The target is a DUF402 domain-containing protein from unclassified Nocardioides.

Target sequence, possibly one domain of the protein: MGWVTEDGLHEGYLVPQFVDGQRAVGTTGGGIPDDQVASGPEVQAADGTWSYPTRPAGEVTGWVICCDCRVQDSFRYTTWVGPVFTRVPSKALEDPKALRVYATDEDVVFVSDREDVHEVAHDLWRSEHAFGADALGEVEAAAQAAAAAKERLDAAVSIARASGETWEAIGRAAGMARQSAQGRWGTSPDAGSAGDR

Starting minibinder: MRLRLRSVSHRPVRRRGKESLRLVFKFYDEDEEENYIFTVDVKNYELAEEIRRLVEANRGDPGRIAREVAAIARRQ

Backbone model:
Amino acid sequence: MGWVTEDGLHEGYLVPQFVDGQRAVGTTGGGIPDDQVASGPEVQAADGTWSYPTRPAGEVTGWVICCDCRVQDSFRYTTWVGPVFTRVPSKALEDPKALRVYATDEDVVFVSDREDVHEVAHDLWRSEHAFGADALGEVEAAAQAAAAAKERLDAAVSIARASGETWEAIGRAAGMARQSAQGRWGTSPDAGSAGDR
Amino acid sequence: MRLRLRSVSHRPVRRRGKESLRLVFKFYDEDEEENYIFTVDVKNYELAEEIRRLVEANRGDPGRIAREVAAIARRQ
């Protein structure tokens, strides 16, 4: 799973890294065995078919946060190389917030899809590299969360009124005065009839 | 310009609250020794597979890839 700045110039992602520091390509499927990881560009065989070179998943020692940074008005890019999650030998040693991750060989290419790993990597990419360039994205996300919370609260108040709760009880639960709750929600025709208190 | 396809990959992305599939094409220009990238966001796997096949069939013609990918993206 990947992240893009609002200007579209920076794309962050997480990829396997091998013991020698080579980074995997972010390709899965296509006949690649479960215990192999695509390790470089496609190559064309003499018969015209294309395939990825692979390396054993057992050679993966971590996952590195990267960003492909495009040049404005160009297809050229550079790659920023960020923090590395260290592959640990057992689940007991795993702590994604401390950049330690356990994965079987079959799961190596899917580590970036784990929400717990993805969230840590996203935060590090944002704070160490993409901060400022993604500020409008953060504003948008925060505004959407606030709108969703408002909708949930409005719905909860509607249900409470339909169940006969007073404006005083709703106000207390919502942290506001009775008059404020009644003013905010009391214009709904579906509000309960427990009274204007 | 002699472009070699480095990778074709896809991943789910969220931008401006919308989810889509992002196709990522990375090329290596053997003459300039430079890396090139372009991306396209599509609504579903069917479009993603259509575009993957197009790129694989036209690896030596980045201009055609760009035109045909734009046409497919406009249909969504």

Nothing here is measured in the laboratory: all structures and changes in binding are computed.

The swap P12Y, in the binder's first strand, raises predicted affinity. Pro12 only grazes target Met1 and Gly2, whereas Tyr12 forms a backbone hydrogen bond with Gly2, as does binder Arg14. Proline lacks an amide hydrogen, so its removal probably helps the strand pair with the target. This mutant becomes the reference, the best design so far, on which the next swap is made.

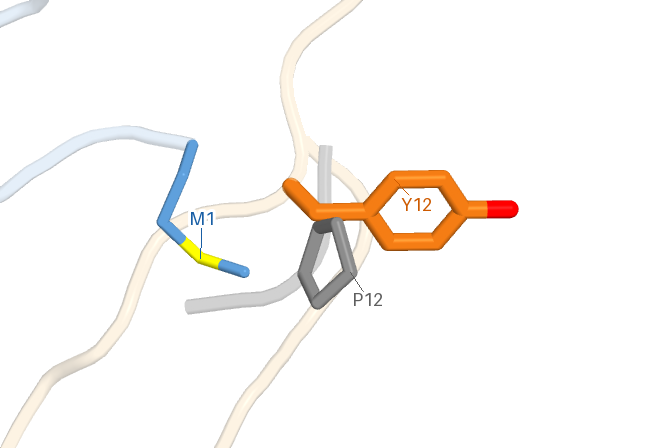
P12Y beside target Met1, with the old side chain gray, the new one orange and target residues blue. The close-ups each come from a single predicted structure, whose polar contacts are dashed; the text goes by what most predictions agree on, which may be fewer bonds.

K26E, in the second strand, is strongly disfavored by the calculation. Lys26 forms a salt bridge with target Asp68 and lies against Tyr77; with glutamate, the model cannot place the binder reliably. Like charges facing each other are a plausible cause. Lys26 stays.

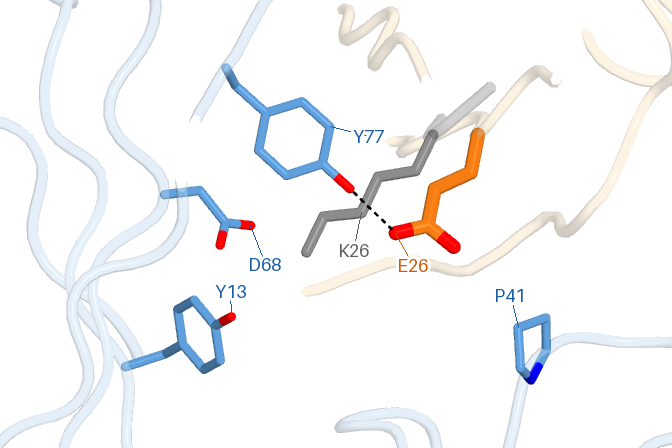
K26E with target Tyr13, Pro41, Asp68 and Tyr77.

Y36L, in the third strand, leaves predicted affinity about level. Leucine rests against target Phe75 and Arg76 just as tyrosine does, suggesting that the ring and hydroxyl are dispensable. The reference is unchanged.

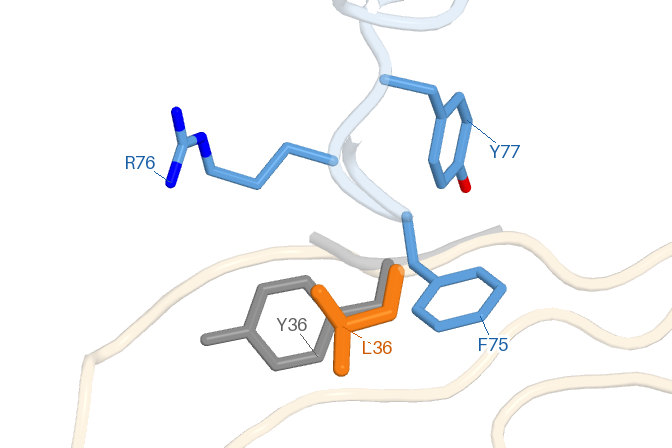
Y36L with target Phe75, Arg76 and Tyr77.

A mutant combining R16N, N35I and I37N is far less likely to bind, by the model, and is discarded. In the reference, loop residue Arg16 pairs with target Glu140, and in the third strand Asn35 hydrogen-bonds to the backbone of target Tyr77. Ile37 lies against target Asp68, Arg70 and Tyr77 and shares a backbone hydrogen bond with Phe75. The mutant has no dependable pose. Making position 37 polar may be costly, but the three swaps cannot be separated.

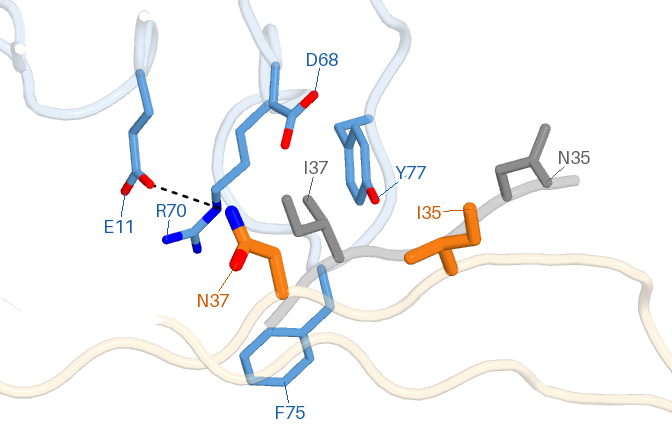
I37N and N35I with target Glu11, Asp68, Arg70, Phe75 and Tyr77.

L47V, in the first helix, outperforms the reference in silico and is kept. Neither side chain makes lasting contact with the target. Elsewhere, binder Val8 settles against target Thr28, while Arg16 leaves target Glu140 and Asn35 loses its backbone bond. The effect seems indirect, and the contacts do not explain it.

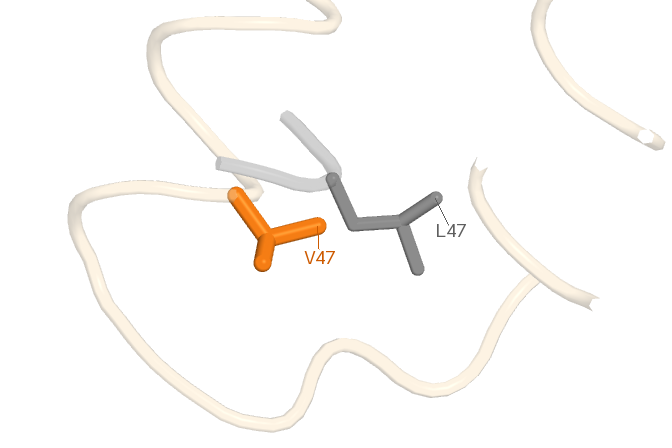
L47V, with no target residue near enough to draw.

With I37A, predicted affinity is much lower. Alanine retains the backbone bond to target Phe75 and still touches Tyr77, but no longer reaches Asp68 or Arg70. Strand pairing alone therefore appears insufficient, with isoleucine's nonpolar bulk needed to cover this patch. Ile37 is retained.

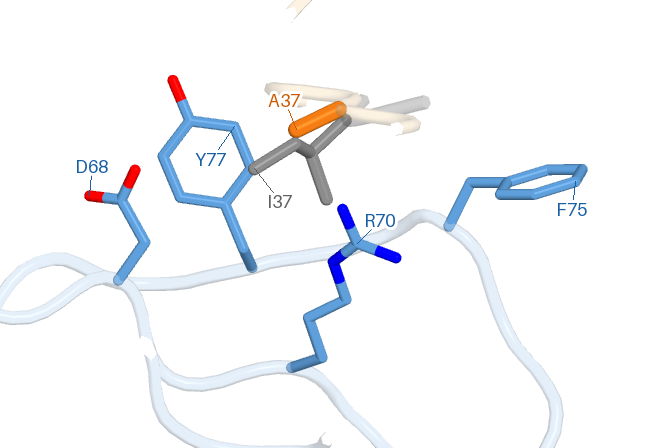
I37A with target Asp68, Arg70, Phe75 and Tyr77.

K26S also underperforms badly in silico and is dropped. Lysine hydrogen-bonds to target Tyr13 besides engaging Asp68 and Tyr77, and with serine no reliable complex emerges. Since serine is neutral, repulsion cannot be the whole story at this position: the site seems to need lysine's reach and positive charge.

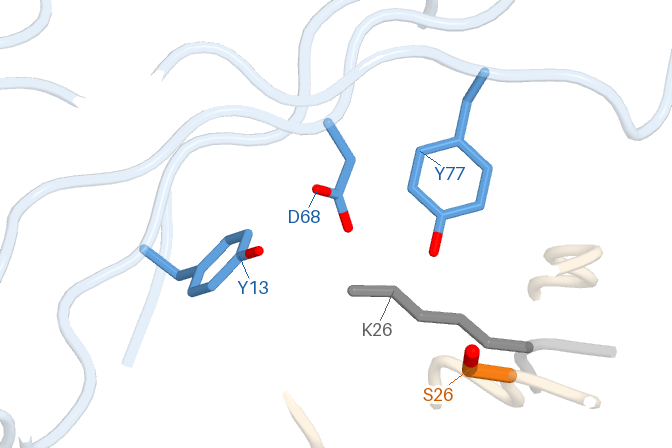
K26S with target Tyr13, Asp68 and Tyr77.

Together, R22K and R59P are heavily disfavored by the calculation. In the second strand, Arg22 forms a salt bridge with target Glu11, which Lys22 merely brushes. In a loop, Arg59 pairs with target Glu42 and leans on Trp50, while proline keeps only the Trp50 contact. Either lost salt bridge could be responsible, and both arginines remain.

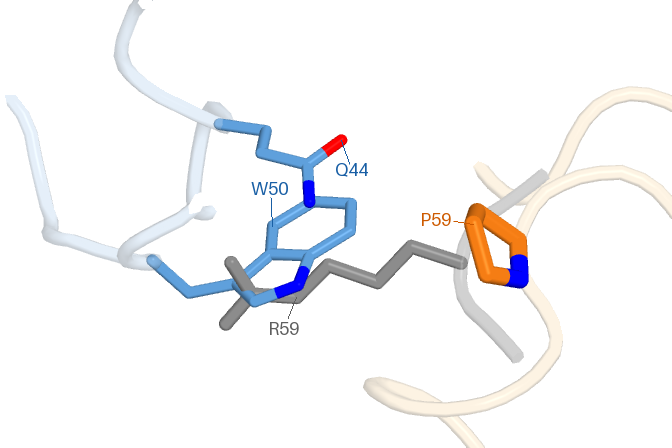
R59P with target Gln44 and Trp50, the old binder laid onto the new pose.

Y36L, now made on the reference carrying Val47, gives higher predicted affinity and is carried forward. Leucine again meets target Phe75 and Arg76 as tyrosine does, so the contacts offer no explanation. The difference from the earlier tie may reflect the new background or variability in the calculation.

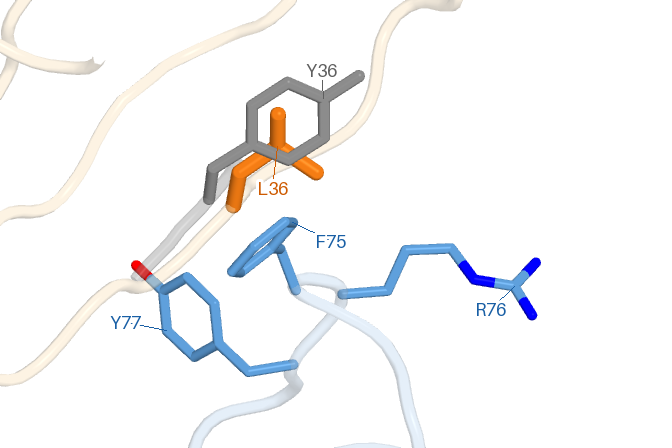
Y36L in the Val47 background, with target Phe75, Arg76 and Tyr77.

The mutant with R6L, R16K and E30L is more likely to bind, by the model, and becomes the reference. Position 6, in the first strand, only skims target Pro41 with either side chain, and loop position 30 has no stable partner before or after. Lys16 preserves the salt bridge that Arg16 by now makes with target Glu6. No clear new contact accounts for the gain, and no single swap can be credited.

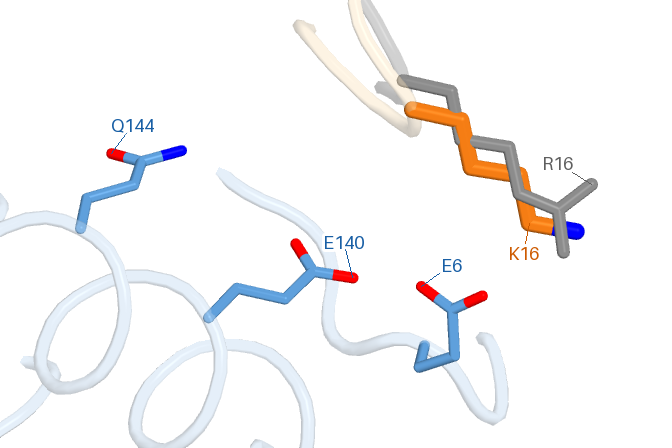
R16K with target Glu6, Glu140 and Gln144.

The calculation favors R15Y with E19K, and both are adopted. In the first strand, Arg15 touches target Val4 and hydrogen-bonds to the backbone of Glu6; Tyr15 gives up that bond but spreads across Val4, Thr5, Glu6 and Gly8. In the second strand, Lys19 rests on target Met1, which Glu19 hardly reaches. Broader packing plausibly helps, though each swap's share is unknown.

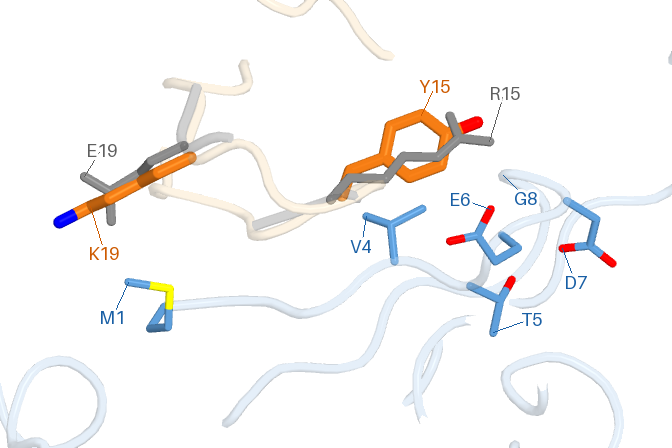
R15Y and E19K with target Met1, Val4, Thr5, Glu6, Asp7 and Gly8.

Predicted affinity falls sharply with K16D, which is rejected. Lys16 lies against target Glu6, whereas aspartate finds no lasting partner. The first strand also loosens, losing the backbone bonds from binder Val8 to target Thr27 and from binder Arg14 to target Val4. A short acidic side chain beside Glu6 probably unsettles this part of the interface.

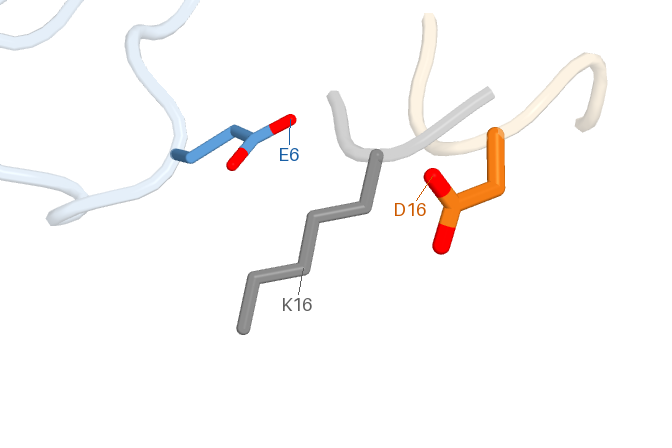
K16D with target Glu6.

R14E, in the first strand, underperforms the reference in silico and is not kept. Arg14 packs against target Met1 and makes backbone bonds with Gly2 and Val4; glutamate keeps only the bond to Gly2. Binder Tyr15 and Lys16 lose contacts too, despite some gains earlier in the strand. Negative charge may be unwelcome near this acidic target surface.

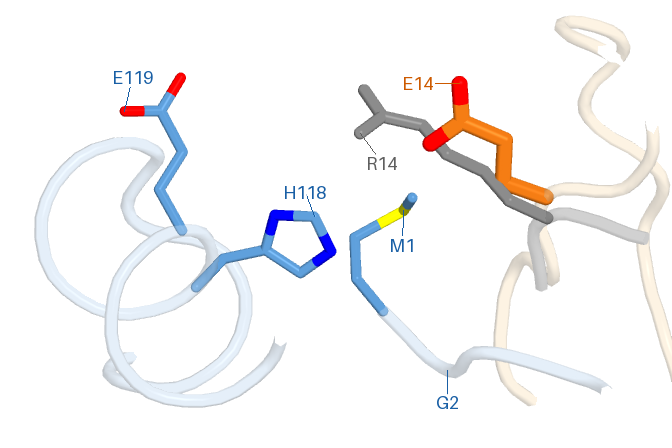
R14E with target Met1, Gly2, His118 and Glu119.

R14H is neither favored nor disfavored by the calculation, so Arg14 stays. Histidine reproduces the contact with target Met1 and the backbone bonds to Gly2 and Val4, although binder Lys19 slips off Met1. Because histidine is mostly neutral, preserving the strand pairing appears to matter more here than a positive charge.

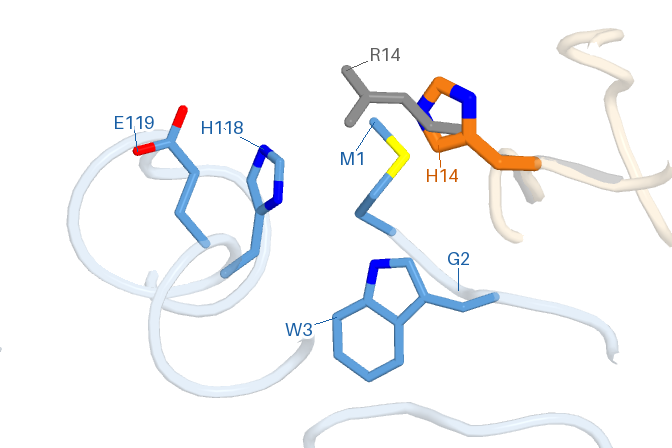
R14H with target Met1, Gly2, Trp3, His118 and Glu119.

Combining E34I and R59L makes the binder much less likely to bind, by the model, and neither is kept. In the third strand, Ile34 packs against target Arg76 where glutamate scarcely touches it. Leu59 keeps target Trp50 but loses Glu42, which now has binder Glu56 close by, and binder Val8 and Val55 come off target Thr28. Both mutants lacking Arg59 lose the Glu42 salt bridge and fare poorly, which implicates it, though neither isolates it.

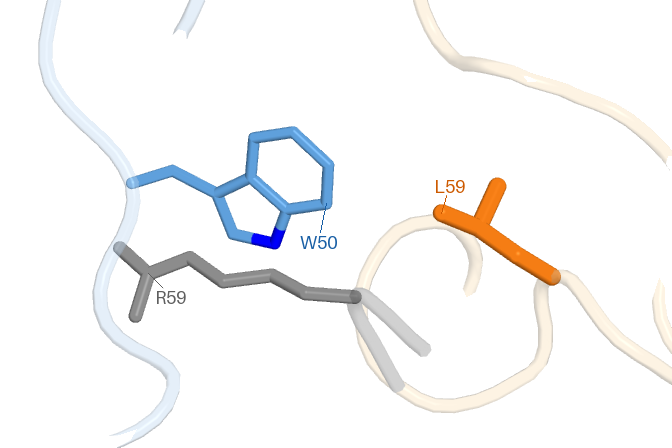
R59L with target Trp50, the old binder laid onto the new pose.

The best design overall carries R6L, P12Y, R15Y, R16K, E19K, E30L, Y36L and L47V. Its predicted affinity is far higher than that of the start, and its interface is modelled with confidence.

Final sequence: MRLRLLSVSHRYVRYKGKKSLRLVFKFYDLDEEENLIFTVDVKNYEVAEEIRRLVEANRGDPGRIAREVAAIARRQ

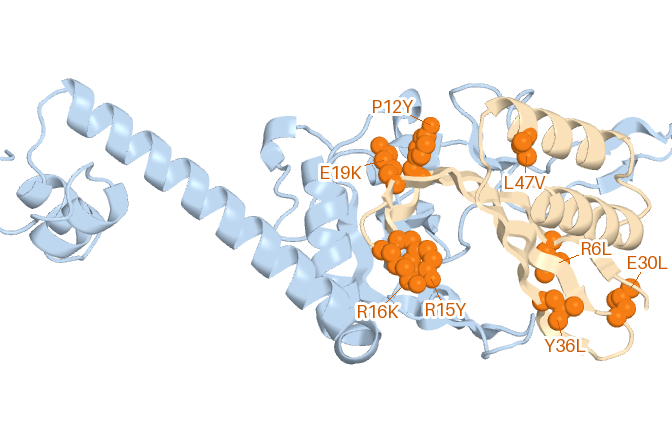
The whole final complex, with the target pale blue, the binder pale orange and side chains that differ from the start as orange spheres.

The predictions favor a binder that pairs backbone to backbone with this target, through binder positions 12 and 14 at target Gly2 and Val4, position 8 at Thr27 and position 37 at Phase75's strand edge. Around these, they favor a bulky nonpolar residue at 37 and leucine or tyrosine at 36, with tyrosine at 15 featuring in an improved pair of swaps. Long, positive side chains suit the target's acids: most clearly Lys26 at Asp68, then lysine or arginine at 16 beside Glu6, and, less certainly, Arg22 at Glu11 and Arg59 at Glu42. The calculations argue against proline at binder position 12, acidic residues at 14, 16 or 26, and short side chains at 26 or 37.